A lone glutamate stood among the basic and hydrophobic side chains of this binding site, which spanned helices, strands and loops of an archaeal ArsR family transcriptional regulator. The binder was a nanobody of 126 residues, and both chains are numbered sequentially as shown.

Target sequence: MSIEIDDDIIRKISELFLHSDAIKLLIALYGKEMALVSVAEEIAGKYAISILVKLKLARLYKVNRTIVIALTDKGRNISRAVWEIYSMWKGVKHATQAT

Starting nanobody: QVQLQESGGGLVQAGGSLTLSCAVSGLTSTILGMGWFRQAPGKEREFVAAIGRYVDVTYYTDSVKGRFTISRDNAKNTVFLQMNSLKPEDTAVYYCAAREKLDPERVTDESAYDYWGQGTQVTVSS

The predicted pose of the binder on its target:
């Protein structure tokens, strides 16, 4: 089995990683069902929100009079991957470290 | 209740330009996204462009990309579609639509749009 690397997918990956605010927001949203848009904006700014929506990683909707942000299924999967990359660089280790 | 009113349609020669406007009235605070659809004679209505209201996220169908620009003026509750380099194939009735949820996975799905305008005719002569 061989893997053909799709250049369009590579461009989307590159677009996401050009925006550190968007990466920060993905990590902040990882594991949450939803968050207030006002909180997301405070963490990473409005532009980061627009990037996640543009890349189909997040959706916005109203709950009563408040706007919330929630990850799409793709957004959850990518946020987990990004969180794992972050953790490797931070060096987050616990009792399970073997080597 | 939300009402949408399009304007700016008309007759234009190929290569020309037009700007469509969509005025939004009523409970405008419920709207998180706006879009334009078009229906050519004998064809199904198709997605053209969309814009988020809270955030500046834009989408375009491939056939208009680079030629059309969607924009908004939230202070005036108005959305615009700037159409440049018009072709006879762009001839259609153009509809403004609004949605209460900004779901990027359903941007081209007519059923995701809760409110519709009456449409404005754009005719591009060769």
């Amino acid at each position: 089995m061989s893997i053909e690397i799709d250049d369009d997918i590579i461009r989307k990956i590159s677009e996401l990683f050009l925006h550190s605010d968007a990466i920060k927001l993905l990590i902040a949203l990882y594991g949450k069902e939803m968050a207030l848009v006002s909180v997301a904006e405070e963490i990473a700014g409005k532009y980061a929100i627009s990037i996640l929506v543009k890349l189909k990683l997040a959706r916005l909707y109203k709950v009563n009079r408040t706007i919330v942000i929630a990850l799409t299924d793709k957004g959850r999967n990518i946020s987990r991957a990004v969180w794992e990359i972050y953790s490797m660089w931070k060096g987050v280790k616990h009792a399970t470290q073997a080597t | 209740q939300v009402q949408l009113q399009e304007s700016g349609g008309g007759l234009v020669q190929a290569g020309g330009s037009l700007t469509l406007s969509c005025a939004v009235s009523g409970l405008t605070s419920t709207i998180l996204g706006m879009g334009w659809f078009r229906q050519a004679p004998g064809k199904e209505r198709e997605f053209v462009a969309a814009i988020g209201r809270y955030v500046d996220v834009t989408y375009y169908t491939d056939s208009v990309k680079g030629r059309f620009t969607i924009s908004r003026d939230n202070a005036k509750n108005t959305v615009f579609l700037q159409m440049n380099s018009l072709k006879p194939e762009d001839t259609a009735v153009y509809y403004c639509a609004a949605r209460e949820k900004l779901d990027p996975e359903r941007v081209t799905d007519e059923s995701a749009y809760d409110y519709w305008g009456q449409g404005t005719q754009v005719t591009v002569s060769s």

All structures and outcomes were computed, with each effect on binding inferred from a predicted complex rather than measured.

In the starting model, the nanobody's CDR2 lay against the target's helices, where binder Y54 hydrogen-bonded to that glutamate, E41. CDR1 and CDR3 met the strands around target L60. Each variant was compared with the baseline, the best design up to that point, which at first was the starting nanobody.

With T30S/Y54D/V57L/D103S, the binder was predicted to bind much less tightly. No reliable pose emerged, so only the original contacts offered clues. Y54D put a negative charge where the tyrosine had bonded to target E41, and D103S removed a salt bridge to target R59. Binder V57 had rested against target S50, V53 and K54, while T30 only grazed target K62. No single replacement could be blamed.

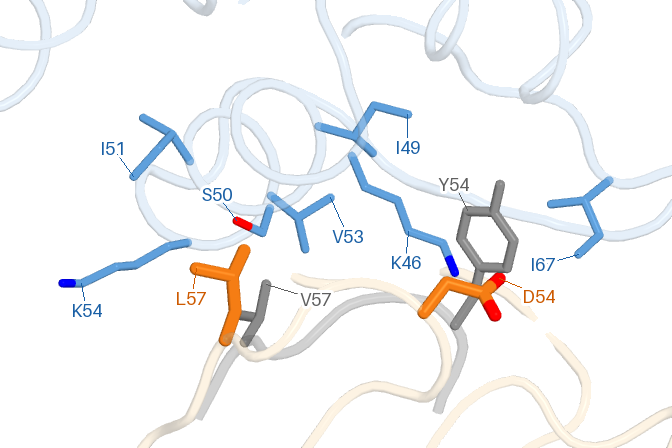
Y54D and V57L laid onto the baseline pose near target K46, S50, V53 and K54, with old side chains gray, new ones orange and target residues blue. The close-ups each come from a single predicted structure, whose polar contacts are dashed; only those that persist from model to model count as bonds in the text.

The modelled interaction of the Y54W/L102F/D103A/P104E variant lost a great deal of strength against the baseline. Its placement was uncertain. Larger rings replaced binder Y54 and L102, the latter originally seated against target V53 and L60. CDR3 also gave up the D103 salt bridge and a proline that had touched target V53, K56, A58 and R59.

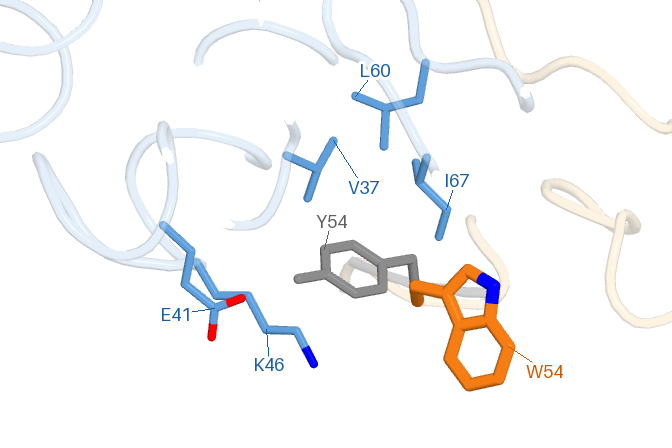
Y54W overlaid on the baseline pose beside target V37, E41, K46 and I67.

If S29L/Y54R/Y59R/D103T were made, predicted binding would probably be severely compromised. The model found no convincing arrangement. Binder S29 had made a backbone hydrogen bond to target K62, and binder Y59 had bonded to the backbone of target V53. Adding two arginines while removing an aspartate may have suited this basic surface poorly.

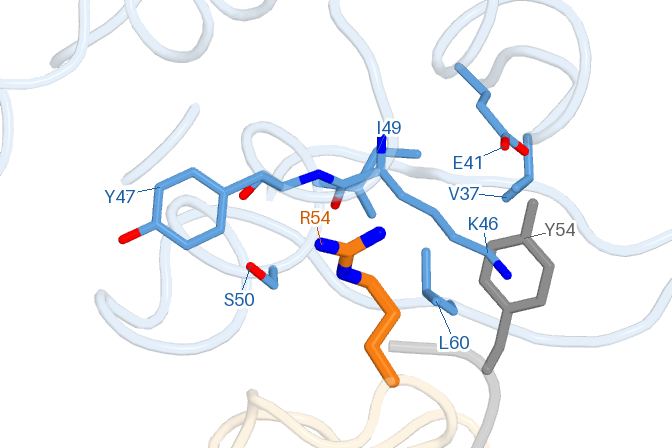
Y54R placed on the baseline pose near target V37, E41 and K46.

With Y54F/D56N/Y59F/D103F, the binder appeared far weaker in the prediction. It had no dependable pose. Both tyrosines lost the hydroxyls available for bonding to target E41 and V53. Two negative charges also went, one from binder D103 and one from binder D56, which had just brushed target S50.

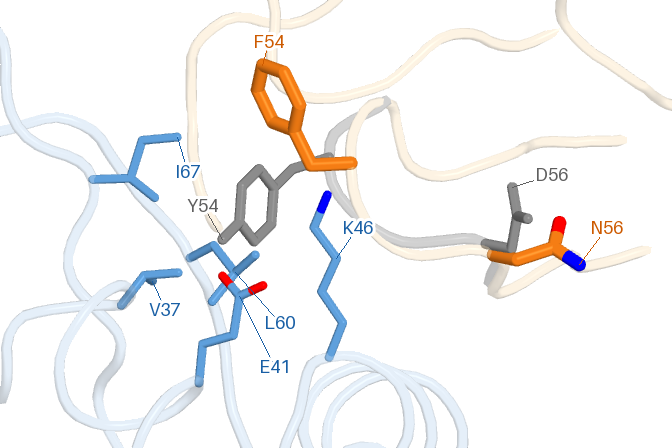
Y54F and D56N superimposed on the baseline pose, with target V37, E41, K46 and I67.

The D103S/P104L variant fell far below the baseline in computed binding strength. Its position was unresolved. CDR2 was intact this time, which suggested that the CDR3 contacts around target R59 mattered in their own right. The lost salt bridge, the loss of proline's backbone constraint or the bulk of leucine could each have contributed.

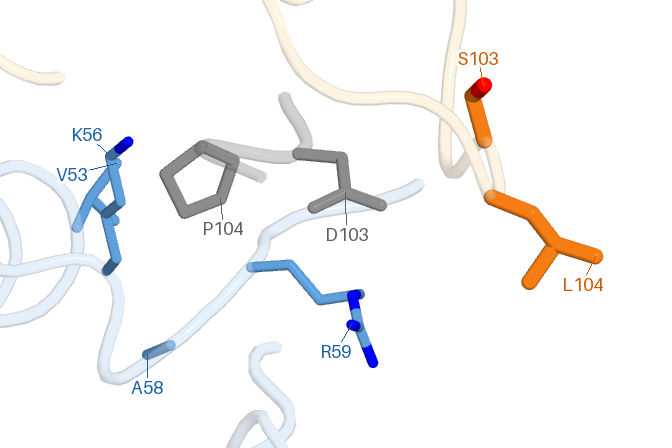
D103S and P104L laid onto the baseline pose beside target V53, K56, A58 and R59.

If Y54F alone were made, binding would be expected to weaken. The resulting pose was uncertain. Phenylalanine retained the ring that had contacted target V37, K46 and I67, but lacked the hydroxyl that bonded to target E41. That hydrogen bond therefore seemed to help hold this baseline in place.

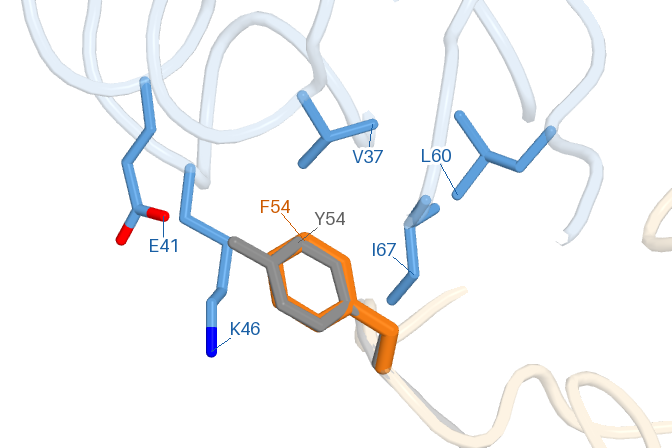
Y54F beside target V37, E41, K46 and I67.

With Y54W/V55T/K101A/L102H, the binder was modelled as binding much less tightly. No trustworthy complex formed. Besides replacing the partner of target E41, the variant put polar groups at binder positions 55 and 102, both of which had touched target L60. It also trimmed away the lysine chain that lay along target Y61.

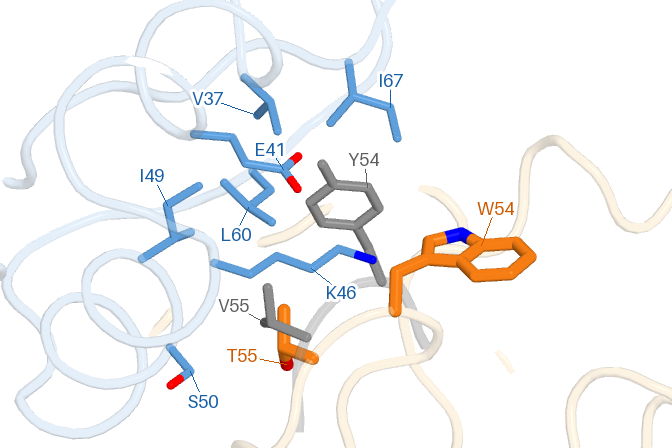
Y54W and V55T set on the baseline pose near target E41, K46, I49 and L60.

The predicted interaction of the V55T/L102F variant was far weaker than the baseline's. The model could not settle its position. Binder V55 had nestled among target K46, I49, S50 and L60, where threonine would bring a hydroxyl to a largely nonpolar contact. Phenylalanine may also have been too bulky for leucine's place, but the two effects could not be separated.

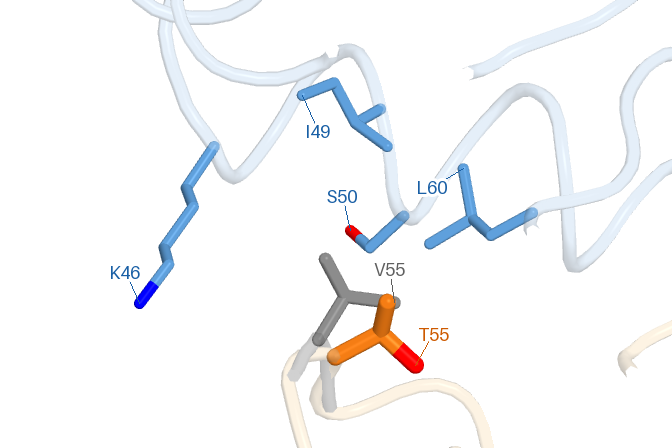
V55T overlaid on the baseline pose among target K46, I49, S50 and L60.

If L102Q were made, modelled binding would probably be badly compromised. This single replacement left no reliable pose. Binder L102 had contacted target V53 and L60 and formed a backbone-to-backbone hydrogen bond with L60. Glutamine could in principle keep that bond, so the loss pointed to a need for a fitting hydrophobic side chain.

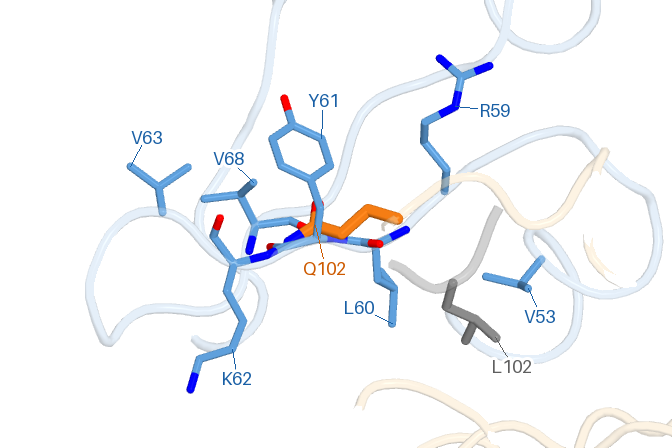
L102Q placed on the baseline pose near target V53, R59, L60 and Y61.

With L32Y/E105D, the binder was predicted to hold the target far less tightly. Its orientation was uncertain. Binder L32 had fitted against target L60, Y61, K62 and I67, where tyrosine might have been crowded. E105D kept its charge but shortened a side chain that had reached target R59 and T72.

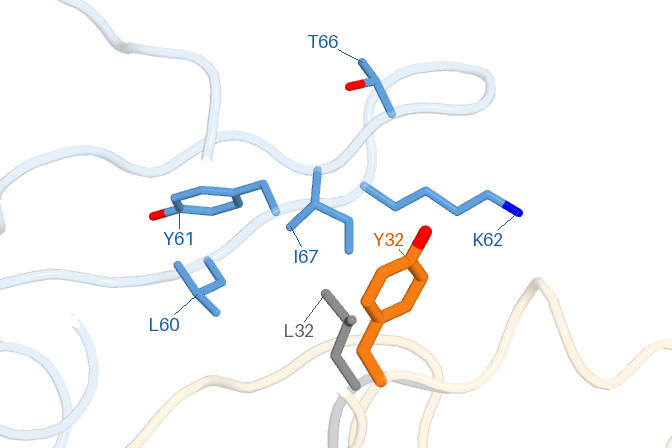
L32Y beside target L60, Y61, K62 and I67.

The Y54I variant lost much of the baseline's computed binding strength. It gave no credible pose. Isoleucine offered neither a hydrogen bond to target E41 nor a flat ring against target V37, K46 and I67. Its larger setback, compared with phenylalanine, suggested that ring shape counted too.

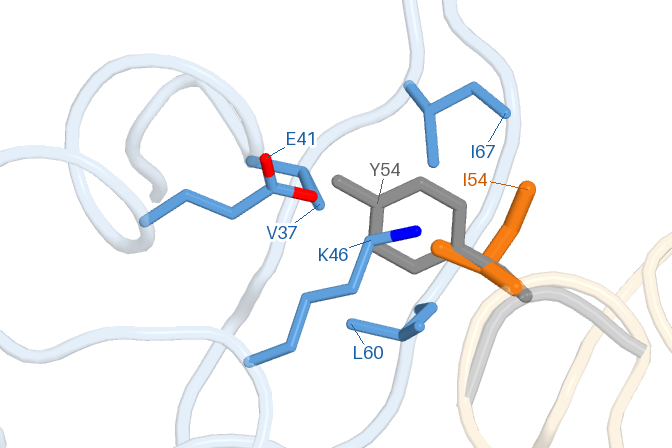
Y54I near target V37, E41, K46 and I67.

If V55Y were made, predicted binding would probably improve. The new tyrosine kept valine's contacts with target K46, I49 and L60, dropped the one with S50 and added a hydrogen bond to target E41. Neighbouring binder Y54 came away from target I67. One side chain now both covered the hydrophobic patch and reached the glutamate, which plausibly explained the gain. V55Y became the baseline.

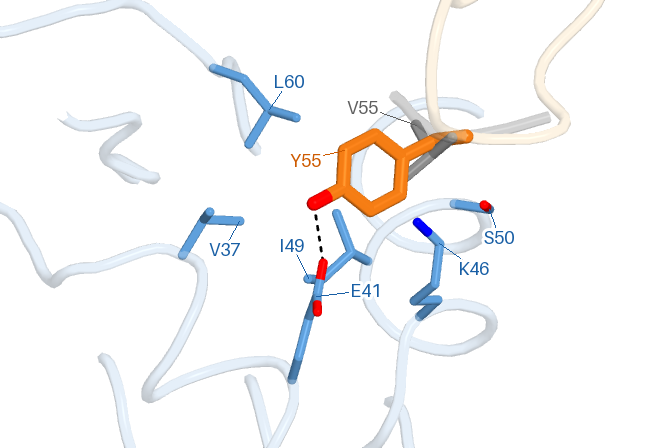
V55Y among target E41, K46, I49 and L60.

With L32P, the binder appeared to bind much more weakly in the model. No clear pose remained. In this baseline, binder L32 touched target L60, Y61 and I67. Proline had less reach toward that surface and may also have distorted CDR1.

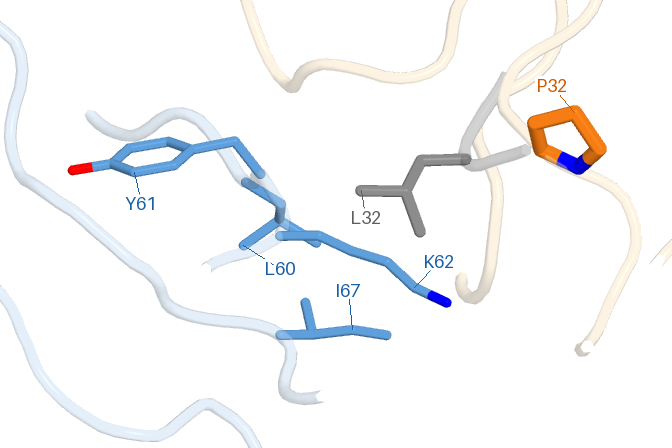
L32P laid onto the baseline pose beside target L60, Y61, K62 and I67.

The modelled interaction of the Y54R/Y55V/E100V/E110P variant weakened sharply against the baseline. It could not be placed reliably. Reverting Y55 removed its bond to target E41, while arginine replaced a tyrosine whose remaining contact was a backbone hydrogen bond to target K46. Binder E100 had only skimmed target Y61 and E110 had no stable contact, though replacing them could have affected CDR3's shape or charge.

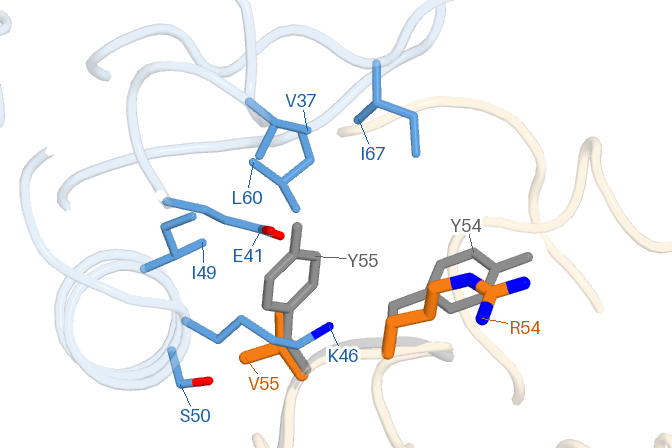
Y54R and Y55V superimposed on the baseline pose near target V37, E41, K46 and L60.

If Y54F/K101M were made, binding would be expected to strengthen. Binder F54 only grazed target K46, and M101 lay against target Y61 as lysine had, but without a positive charge. Binder T30 gained a contact with target K62, and binder E100 formed a salt bridge to it. Binder L102 lost side-chain contact with target L60, and P104 with target A58.

Y54F had been unfavorable earlier, but with Y55 now bonding to target E41, the hydroxyl at 54 was presumably dispensable. Neither replacement could be credited alone, and both entered the baseline.

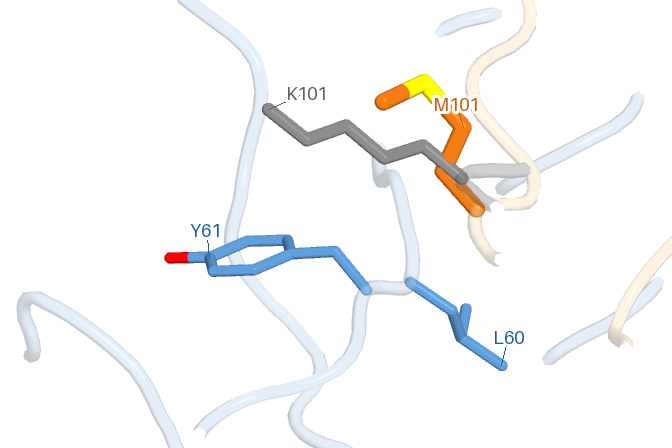
K101M beside target L60 and Y61.

With S29P/L102G, the binder was computed to bind far less tightly. The complex was poorly defined. Binder S29 had made only a glancing contact with target I67, though proline could have bent CDR1. Glycine removed the side chain resting on target V53 and may have loosened the backbone bonded to target L60.

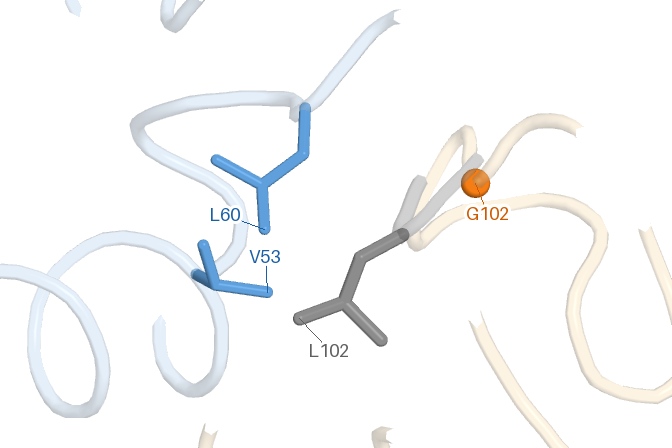
L102G near target V53 and L60.

The Y55Q variant lost much of its predicted strength relative to the baseline. It had no convincing pose. Glutamine can donate hydrogen bonds, but it is shorter than tyrosine and lacks the ring that covered target K46, I49 and L60. A polar tip alone seemed insufficient here.

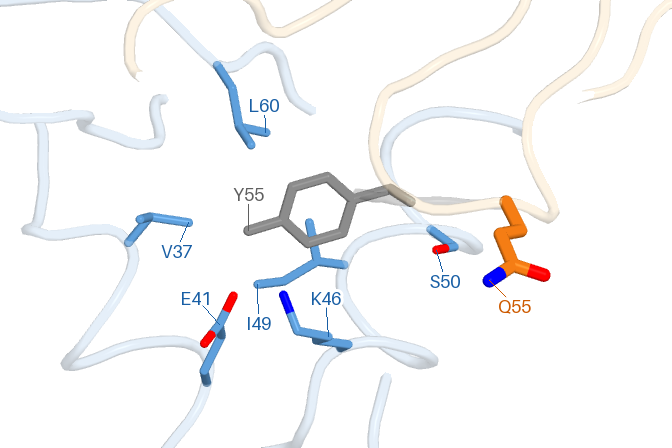
Y55Q overlaid on the baseline pose among target E41, K46, I49 and L60.

If Y59F/R99I/P104A/E105D were made, modelled binding would probably be improved. Binder D105 formed a salt bridge with target K56, whereas the glutamate had paired with target R59 and touched T72. Binder A104 kept only proline's contact with target K56, and binder V57 left target S50. Binder position 59 still just brushed target V53, and position 99 had no stable contact before or after.

Alanine may have let the loop adjust to the new pairing, and losing an arginine may have eased repulsion from the basic surface. The contacts did not establish which replacement helped, and all four were carried forward.

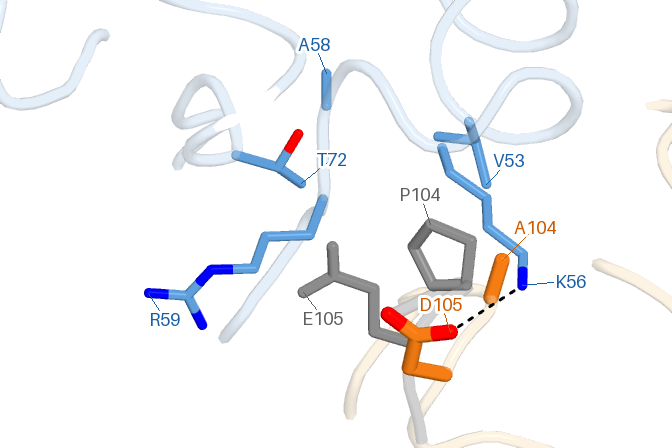
P104A and E105D near target V53, K56, R59 and T72.

With T30I/Y55V/F59Y/A104P, the binder was predicted to bind much less tightly. Binder V55 still touched target K46, I49 and L60 but could not bond to E41, and neither could F54. Binder I30 only skimmed target K62, where threonine had contacted both K62 and I67. Binder Y59 remained marginal, and P104 regained target R59.

The salt bridges from binder E100 and D105 both disappeared. New contacts from binder L32, F54 and L102 to target Y61, I67 and L60, respectively, apparently could not compensate for the lost polar interactions. The baseline stood.

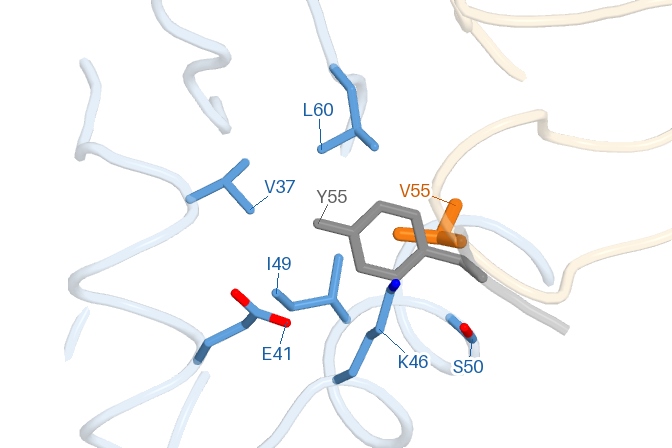
Y55V beside target E41, K46, I49 and L60.

The best design therefore carried Y54F/V55Y/Y59F/R99I/K101M/P104A/E105D. Its modelled interface was confident, and its predicted binding was far better than the starting nanobody's.

Final nanobody: QVQLQESGGGLVQAGGSLTLSCAVSGLTSTILGMGWFRQAPGKEREFVAAIGRFYDVTFYTDSVKGRFTISRDNAKNTVFLQMNSLKPEDTAVYYCAAIEMLDADRVTDESAYDYWGQGTQVTVSS

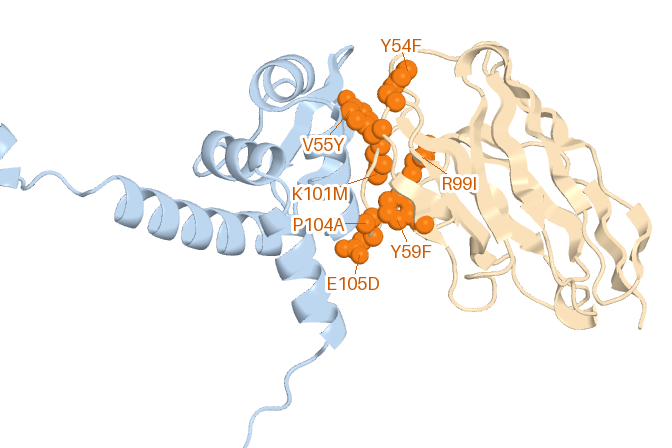
The whole final complex, with the target pale blue, the binder pale orange and side chains that differ from the start as orange spheres.

The predictions favored a tyrosine at binder position 55, with its ring against target K46, I49 and L60 and its hydroxyl bonded to E41. With that in place, phenylalanine was acceptable at binder position 54. They also favored leucine at binder 32, against target L60 and I67, and at binder 102, touching target V53 and pairing with the backbone of L60.

Around this core, the preferred design set acidic residues against the target's lysines, with binder E100 meeting K62 and D105 meeting K56, and laid an uncharged methionine at binder 101 along target Y61. Binder D103, beside target R59, seemed worth keeping, although it was never replaced alone. The predictions argued against glutamine at binder 55 or 102, proline at binder 32, and leaving target E41 without a tyrosine partner.